Antibody Fv variants against 2-iminobutanoate/2-iminopropanoate deaminase

The target is 2-iminobutanoate/2-iminopropanoate deaminase from Flavobacteriales.

Target sequence (residues cited without a prefix): MKRKIINTKKSPAPIGPYNQAIYINNMLFISGQIALDPKSMKLNNKSIIDETHQVMINIKNILKESEMDFNNVVKASIFLSNMDLFKEVNNIYGSYFITGNEPARETIAVKTLPMNVNVEISIIASI

Starting Fv (heavy chain H: and light chain L:, each numbered sequentially): VH: QVQLVQSGAEVKKPGASVKVSCKAFGYTFTSHLIHWVRQAPGQGLEWVGWINPRDGQTNYAQKFQGRVTMTRDTSISTAYMELSRLRSDDTAVYYCARNDLIEFSLDIWGQGTMVTVSS VL: DIQMTQSPSSVSASVGDRVTIACRASESVGLLLNWYQQRPGKAPQLLIYAASNLASGVPSRFSGSGSGTDFTLTINSLQPEDFATYYCQQNNLKSSTFGGGTKLEIK

Predicted starting complex, target first:
Amino acid sequence: MKRKIINTKKSPAPIGPYNQAIYINNMLFISGQIALDPKSMKLNNKSIIDETHQVMINIKNILKESEMDFNNVVKASIFLSNMDLFKEVNNIYGSYFITGNEPARETIAVKTLPMNVNVEISIIASI
Amino acid sequence: QVQLVQSGAEVKKPGASVKVSCKAFGYTFTSHLIHWVRQAPGQGLEWVGWINPRDGQTNYAQKFQGRVTMTRDTSISTAYMELSRLRSDDTAVYYCARNDLIEFSLDIWGQGTMVTVSS
Amino acid sequence: DIQMTQSPSSVSASVGDRVTIACRASESVGLLLNWYQQRPGKAPQLLIYAASNLASGVPSRFSGSGSGTDFTLTINSLQPEDFATYYCQQNNLKSSTFGGGTKLEIK
């Protein structure tokens, strides 16, 4: 089955050997997003709230390019620089989903994330 | 084409309830949330809450919790908002509006329903 | 709850003027900020979504900017039909809050 490469200027351009997302078999696999502003390619990390919002907006624009929305998300992986950030990240993340329709999820703290960010979120969506 | 059409003006006494309807045309009713927003005379817009017509799930502004009930009937593509224990400061135009789940915006609004609460 | 503070509350301006309206959120809302136009006696209409995107049919003299807590609506070359009240709104699926409104009046 032929896979489709998803690319939008409304989300950060790849800075390494990956695509923003791959669509195959009615499923969308979104690369882990960090809080880069797609126009400036600078981090939007003045606060964990701003950082998490930017991550979610980058995901939203990839979903939109694939004619999907957050209700199509079936799995989210959340990577944190410190689990003390969980409550604030979780509150912002949750505001993008209808209660009761949230995806499957894991949340872990890791030693280091790309560009020393505090939040990275990877998404799988399906129609 | 795509539109929301609301029920007519209502006059109520304090302590009564009012139920406003909002009928959807020109799109799949269950594909978007319906918000309710009110506007007292000469005042700004105030969010009341939303309903998901697909499953009837609701989310109310804290100010209205316990007094507002939102329902829908998918067979006639109609959403309802009921406000109980009315006070004079509930006098307002009540709007329904469709929420775009991609852009999180209220892209289509009903014409509004004037609810007047007077003794 | 997120508070939305809109300024000014009213503006007097002439046709052809440039007008700016500010909206500030009590905490970051990212780009989840919309603008609505309400003409006297009419329902509000979506003007701008996601801080800067024009809704369908909205003239290019309207523009939105900002992110996080500080947002601006700009109207370039004001036209007679632009005399209305303008509202900002933060909106996500958890809550929604409108600004107090800005009434734009003909001078």

Every structure and binding effect described here is computed, not measured.

The first mutant, H:p.Ile102Gln in CDR-H3, is predicted to strengthen binding greatly. Isoleucine rests against target Lys64. Glutamine keeps that contact and adds a hydrogen bond to the backbone of Met68, which a hydrocarbon side chain cannot make and which probably explains the gain. Elsewhere, H:Leu101 now touches Asp69, and L:Lys94 loses its hydrogen bond to Asn91. This mutant becomes the parent sequence, the baseline for further edits.

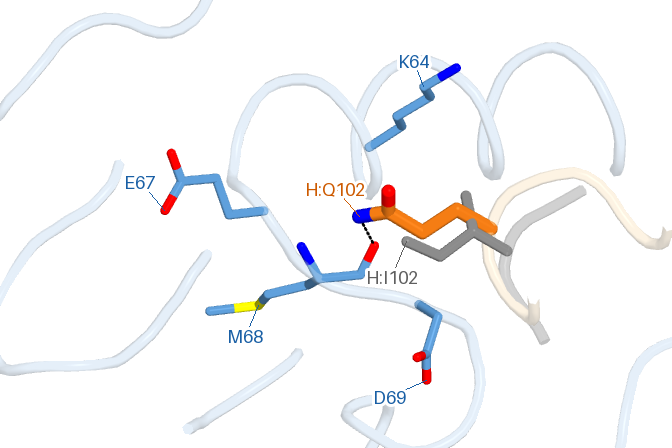
H:p.Ile102Gln, with the old side chain in gray, the new one in orange, and target Lys64, Glu67, Met68 and Asp69 in blue. The close-ups each come from a single predicted structure, whose polar contacts are dashed; the description keeps to bonds found in a majority of the models.

With L:p.Ser28Asn and L:p.Gly30Asn in CDR-L1 and L:p.Leu93Tyr in CDR-L3, predicted binding is far weaker. In the parent sequence, L:Ser28 hydrogen bonds to Asp50 and, through its backbone, to His53, which L:Gly30 just grazes. L:Leu93 pairs backbone to backbone with Ser95 and lies against Phe97 and Ile98. The mutant cannot be placed reliably on the target, so contacts cannot show which edit is responsible. All three are dropped.

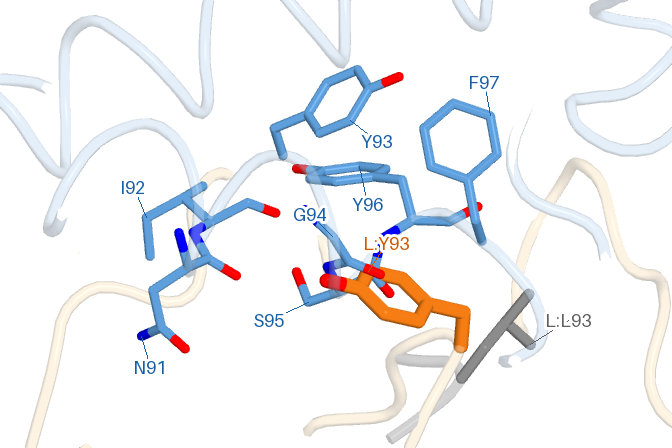
L:p.Leu93Tyr overlaid on the parent's pose, beside the target stretch from Asn91 to Phe97.

Combining H:p.Gln57Arg, H:p.Leu101Asn and L:p.Asn53Asp is predicted to boost binding. In CDR-H2, arginine trades glutamine's hydrogen bond to the Thr99 backbone for packing along Thr99 and Gly100. In CDR-H3, asparagine touches Asp69 as leucine does, but is a more polar neighbor for that acid. In CDR-L2, aspartate gives a previously unengaged position a salt bridge to Lys10. New contacts also join H:Leu33 to Ile98 and L:Leu93 to Tyr96, and L:Lys94 forms a salt bridge with target Glu102. The added charge pairing may help, though no edit can be credited alone. All three enter the parent sequence.

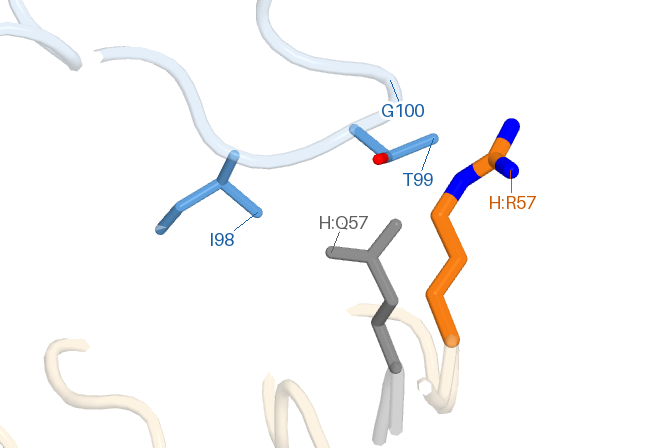
H:p.Gln57Arg with target Ile98, Thr99 and Gly100.

A mutant carrying H:p.Arg54Asn, H:p.Phe104Trp and L:p.Leu93Ile has much weaker predicted binding. Before the edits, H:Arg54 in CDR-H2 has no stable partner, H:Phe104 in CDR-H3 nestles among Lys60, Phe70 and Tyr96, and L:Leu93 covers Tyr96, Phe97 and Ile98. Tryptophan may be too large for its site, or the branching of isoleucine may disturb the backbone bond to Ser95. Without a dependable model of the complex, both remain guesses. The parent sequence stays.

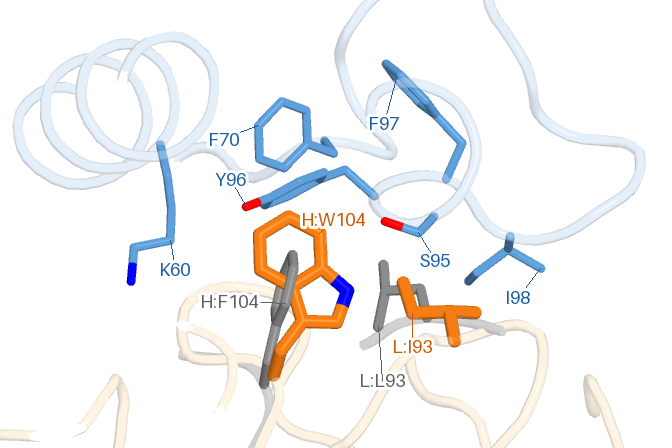
L:p.Leu93Ile and H:p.Phe104Trp with target Lys60, Phe70 and Ser95 through Ile98.

On its own, L:p.Gly30Thr is predicted to diminish binding sharply. The glycine only brushes His53 and Ile57, yet the threonine mutant yields no trustworthy binding geometry. CDR-L1 may pass too close to this target helix to fit a side chain, or may need a backbone shape that glycine adopts most easily. Glycine is retained.

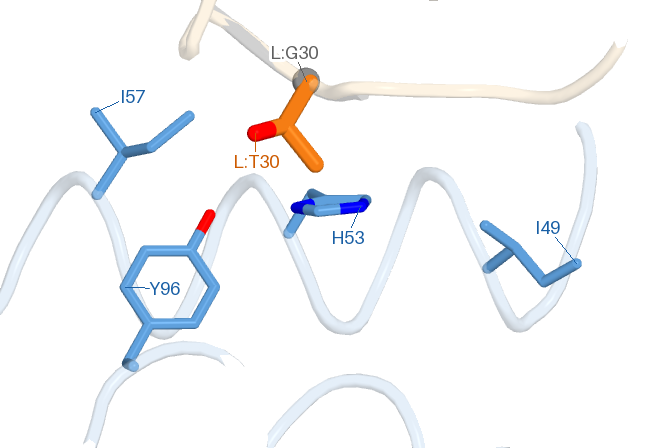
L:p.Gly30Thr overlaid on the parent's pose, with target Ile49, His53, Ile57 and Tyr96.

In the same loop, L:p.Ser28Thr is predicted to weaken binding greatly. Threonine still hydrogen bonds to Asp50 and adds packing against Ile49 and Asp50, but the backbone hydrogen bond to His53 disappears. In CDR-L3, L:Leu93 leaves Tyr96, and L:Lys94 loses hydrogen bonds to Thr99 and the Phe97 backbone while regaining the one to Asn91. The extra methyl group seems to shift how the light chain sits. The edit is not kept.

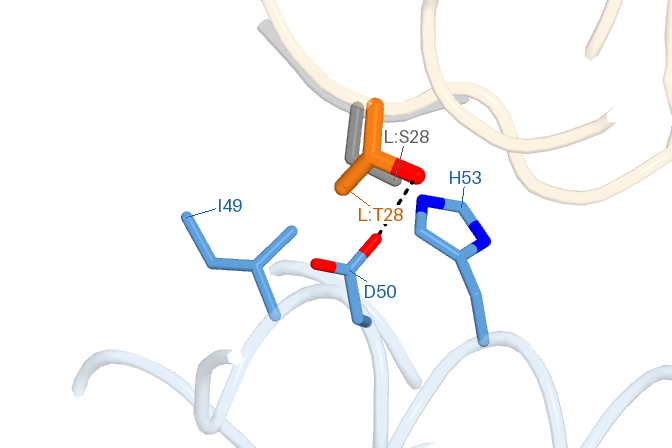
L:p.Ser28Thr with target Ile49, Asp50 and His53.

Predicted binding is far weaker with H:p.Asn101Tyr. Asparagine touches only Asp69, whereas the tyrosine ring also reaches Phe70, Asn71 and Ile98. Meanwhile, L:Lys94 loses its hydrogen bond to the Phe97 backbone and its salt bridge to target Glu102. The ring may gain its contacts by crowding the interface, although the contacts alone do not explain so large a drop. Asparagine remains in the parent sequence.

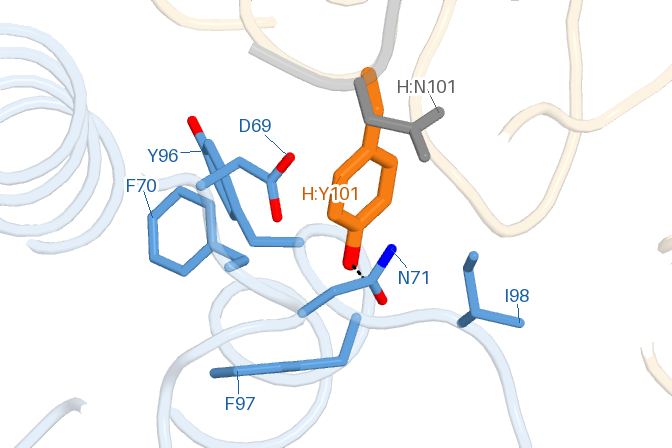
H:p.Asn101Tyr with target Asp69 through Asn71 and Tyr96 through Ile98.

Together, H:p.Arg57Lys, H:p.Gln102Ile and L:p.Asn91Asp are predicted to diminish binding severely. Lysine replaces arginine's packing with a hydrogen bond to the Gly100 backbone. Isoleucine lies against Lys64 and Asp69 but gives up the bond to Met68. Neither L:Asn91 nor L:Asp91, in CDR-L3, engages the target consistently. Elsewhere, H:Trp50 meets Ile98, L:Ser28 meets Ile49, and L:Lys94 loses its bond to Phe97. Reversing the first mutant's edit probably accounts for some of the loss, but the other two may contribute. None is carried forward.

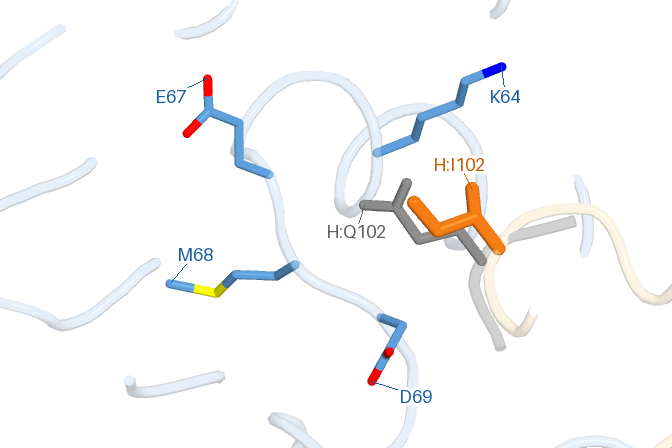
H:p.Gln102Ile with target Lys64, Glu67, Met68 and Asp69.

Made alone, L:p.Leu93Tyr is predicted to strengthen binding. Tyrosine preserves leucine's backbone bond to Ser95 and its contacts with Tyr96, Phe97 and Ile98, while L:Lys94 loses its links to Phe97 and target Glu102. No new partner explains the gain, though a broad aromatic ring may cover this largely hydrophobic stretch better. The result suggests that the second mutant suffers from its CDR-L1 edits or from the combination. Tyrosine joins the parent sequence.

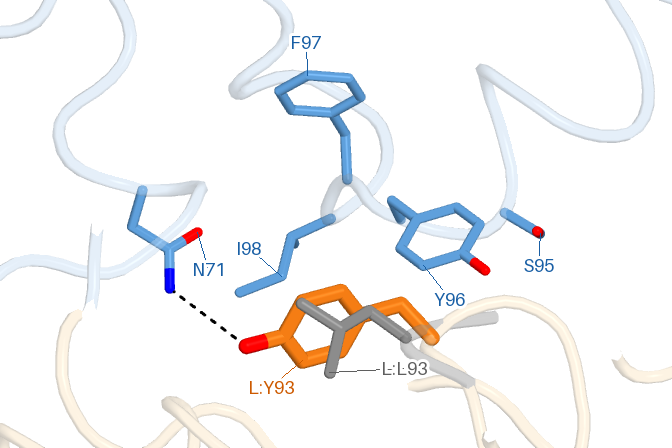
L:p.Leu93Tyr with target Asn71 and Ser95 through Ile98.

The CDR-L1 edit L:p.Leu31Val leaves predicted binding about the same. Both side chains make hydrophobic contact with Ile57, so the shorter one apparently reaches far enough. The parent sequence keeps leucine.

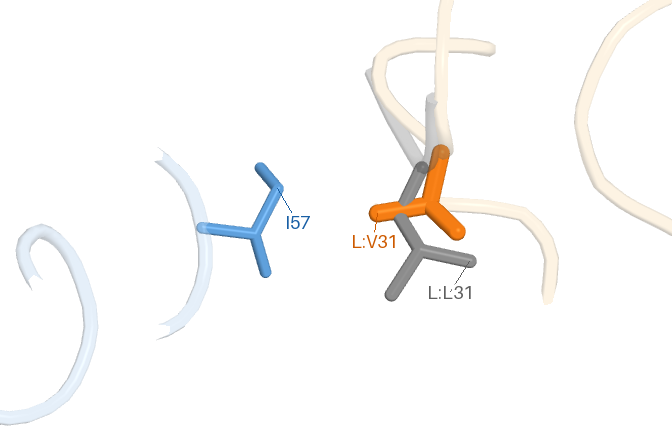
L:p.Leu31Val with target Ile57.

With L:p.Ser52Tyr in CDR-L2, predicted binding is essentially unchanged. Serine has no lasting contact with the target, while tyrosine extends to Lys39. Touching a flexible lysine away from the main site probably adds little, and the edit is not adopted.

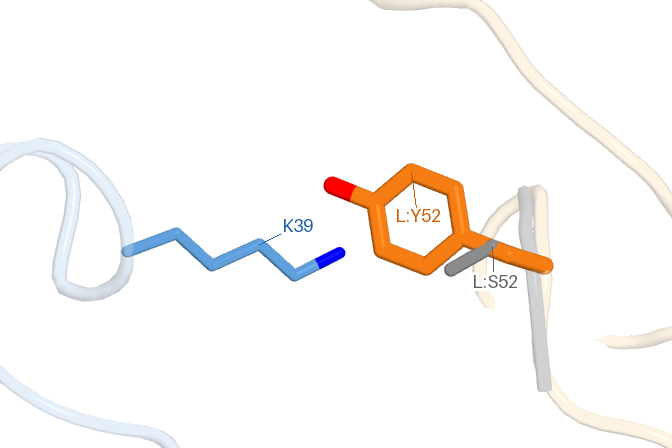
L:p.Ser52Tyr with target Lys39.

The combination of H:p.Glu103Trp, H:p.Phe104Trp and L:p.Leu31Asn is predicted to weaken binding drastically. In the parent sequence, H:Glu103 in CDR-H3 forms salt bridges with Lys60 and Lys64, H:Phe104 sits against Lys60, Phe70 and Tyr96, and L:Leu31 touches Ile57. The edits remove a negative charge, enlarge two adjacent side chains and make a hydrophobic position polar. Any of these could hurt, and no reliable structure emerges to separate them. The mutant is set aside.

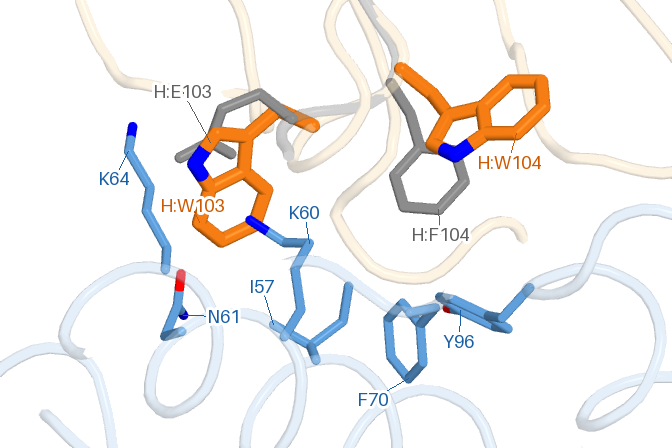
H:p.Glu103Trp and H:p.Phe104Trp overlaid on the parent's pose, with target Ile57, Lys60, Asn61, Lys64, Phe70 and Tyr96.

For L:p.Gly30Leu, predicted binding is much weaker. Where glycine only skims His53, leucine contacts Asn44, Asp50, His53, Gln54 and Ile57, but the Fv now sits differently on the target. Along with the threonine and asparagine mutants, this suggests that the parent's arrangement does not accommodate a side chain here. Glycine stays.

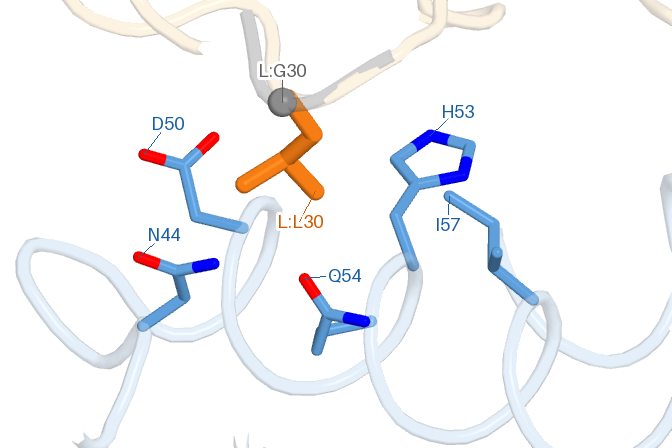
L:p.Gly30Leu with the parent overlaid on the mutant's pose, beside target Asn44, Asp50, His53, Gln54 and Ile57.

In CDR-L3, L:p.Asn92Tyr is predicted to diminish binding. Asparagine touches Ser95. Tyrosine keeps that contact, reaches Tyr96 and His53, and hydrogen bonds to the histidine. However, neighboring L:Tyr93 loses its backbone bond to Ser95, which may be worth more than the new contacts. The edit is dropped.

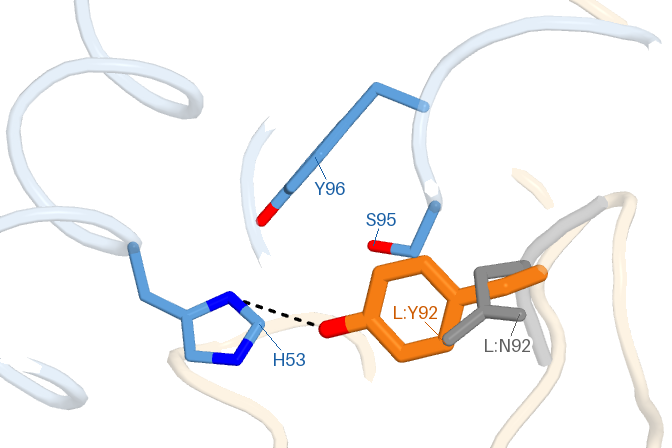
L:p.Asn92Tyr with target His53, Ser95 and Tyr96.

The best design overall carries H:p.Gln57Arg, H:p.Leu101Asn, H:p.Ile102Gln, L:p.Asn53Asp and L:p.Leu93Tyr. Its predicted binding is far stronger than that of the starting Fv, and its interface is modelled with confidence.

Final Fv: VH: QVQLVQSGAEVKKPGASVKVSCKAFGYTFTSHLIHWVRQAPGQGLEWVGWINPRDGRTNYAQKFQGRVTMTRDTSISTAYMELSRLRSDDTAVYYCARNDNQEFSLDIWGQGTMVTVSS VL: DIQMTQSPSSVSASVGDRVTIACRASESVGLLLNWYQQRPGKAPQLLIYAASDLASGVPSRFSGSGSGTDFTLTINSLQPEDFATYYCQQNNYKSSTFGGGTKLEIK

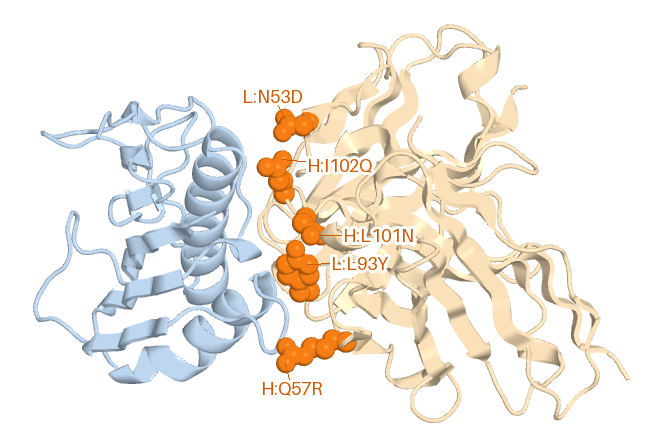
The whole final complex, with the target in pale blue, the Fv in pale orange and the side chains that differ from the start as orange spheres.

Against this target, the predictions favor a CDR-H3 with a hydrogen bond donor for the Met68 backbone (H:Gln102), an acid for Lys60 and Lys64 (H:Glu103), and a phenyl ring against Phe70 and Tyr96 (H:Phe104). The last two are edited only in combinations, so their case is less direct. In CDR-L3, they favor aromatic L:Tyr93 over Tyr96, Phe97 and Ile98, with its backbone bond to Ser95 intact. CDR-L1 does best with small L:Ser28 bonding to Asp50 and His53, L:Gly30 unchanged, and either L:Leu31 or L:Val31 on Ile57. H:Arg57, H:Asn101 and L:Asp53, which pairs with Lys10, are favored as a set.

The predictions argue against adding bulk at L:Ser28, L:Gly30, L:Asn92 or H:Asn101. At each, a larger side chain can add packing of its own and still weaken predicted binding, apparently by disturbing the fit around it.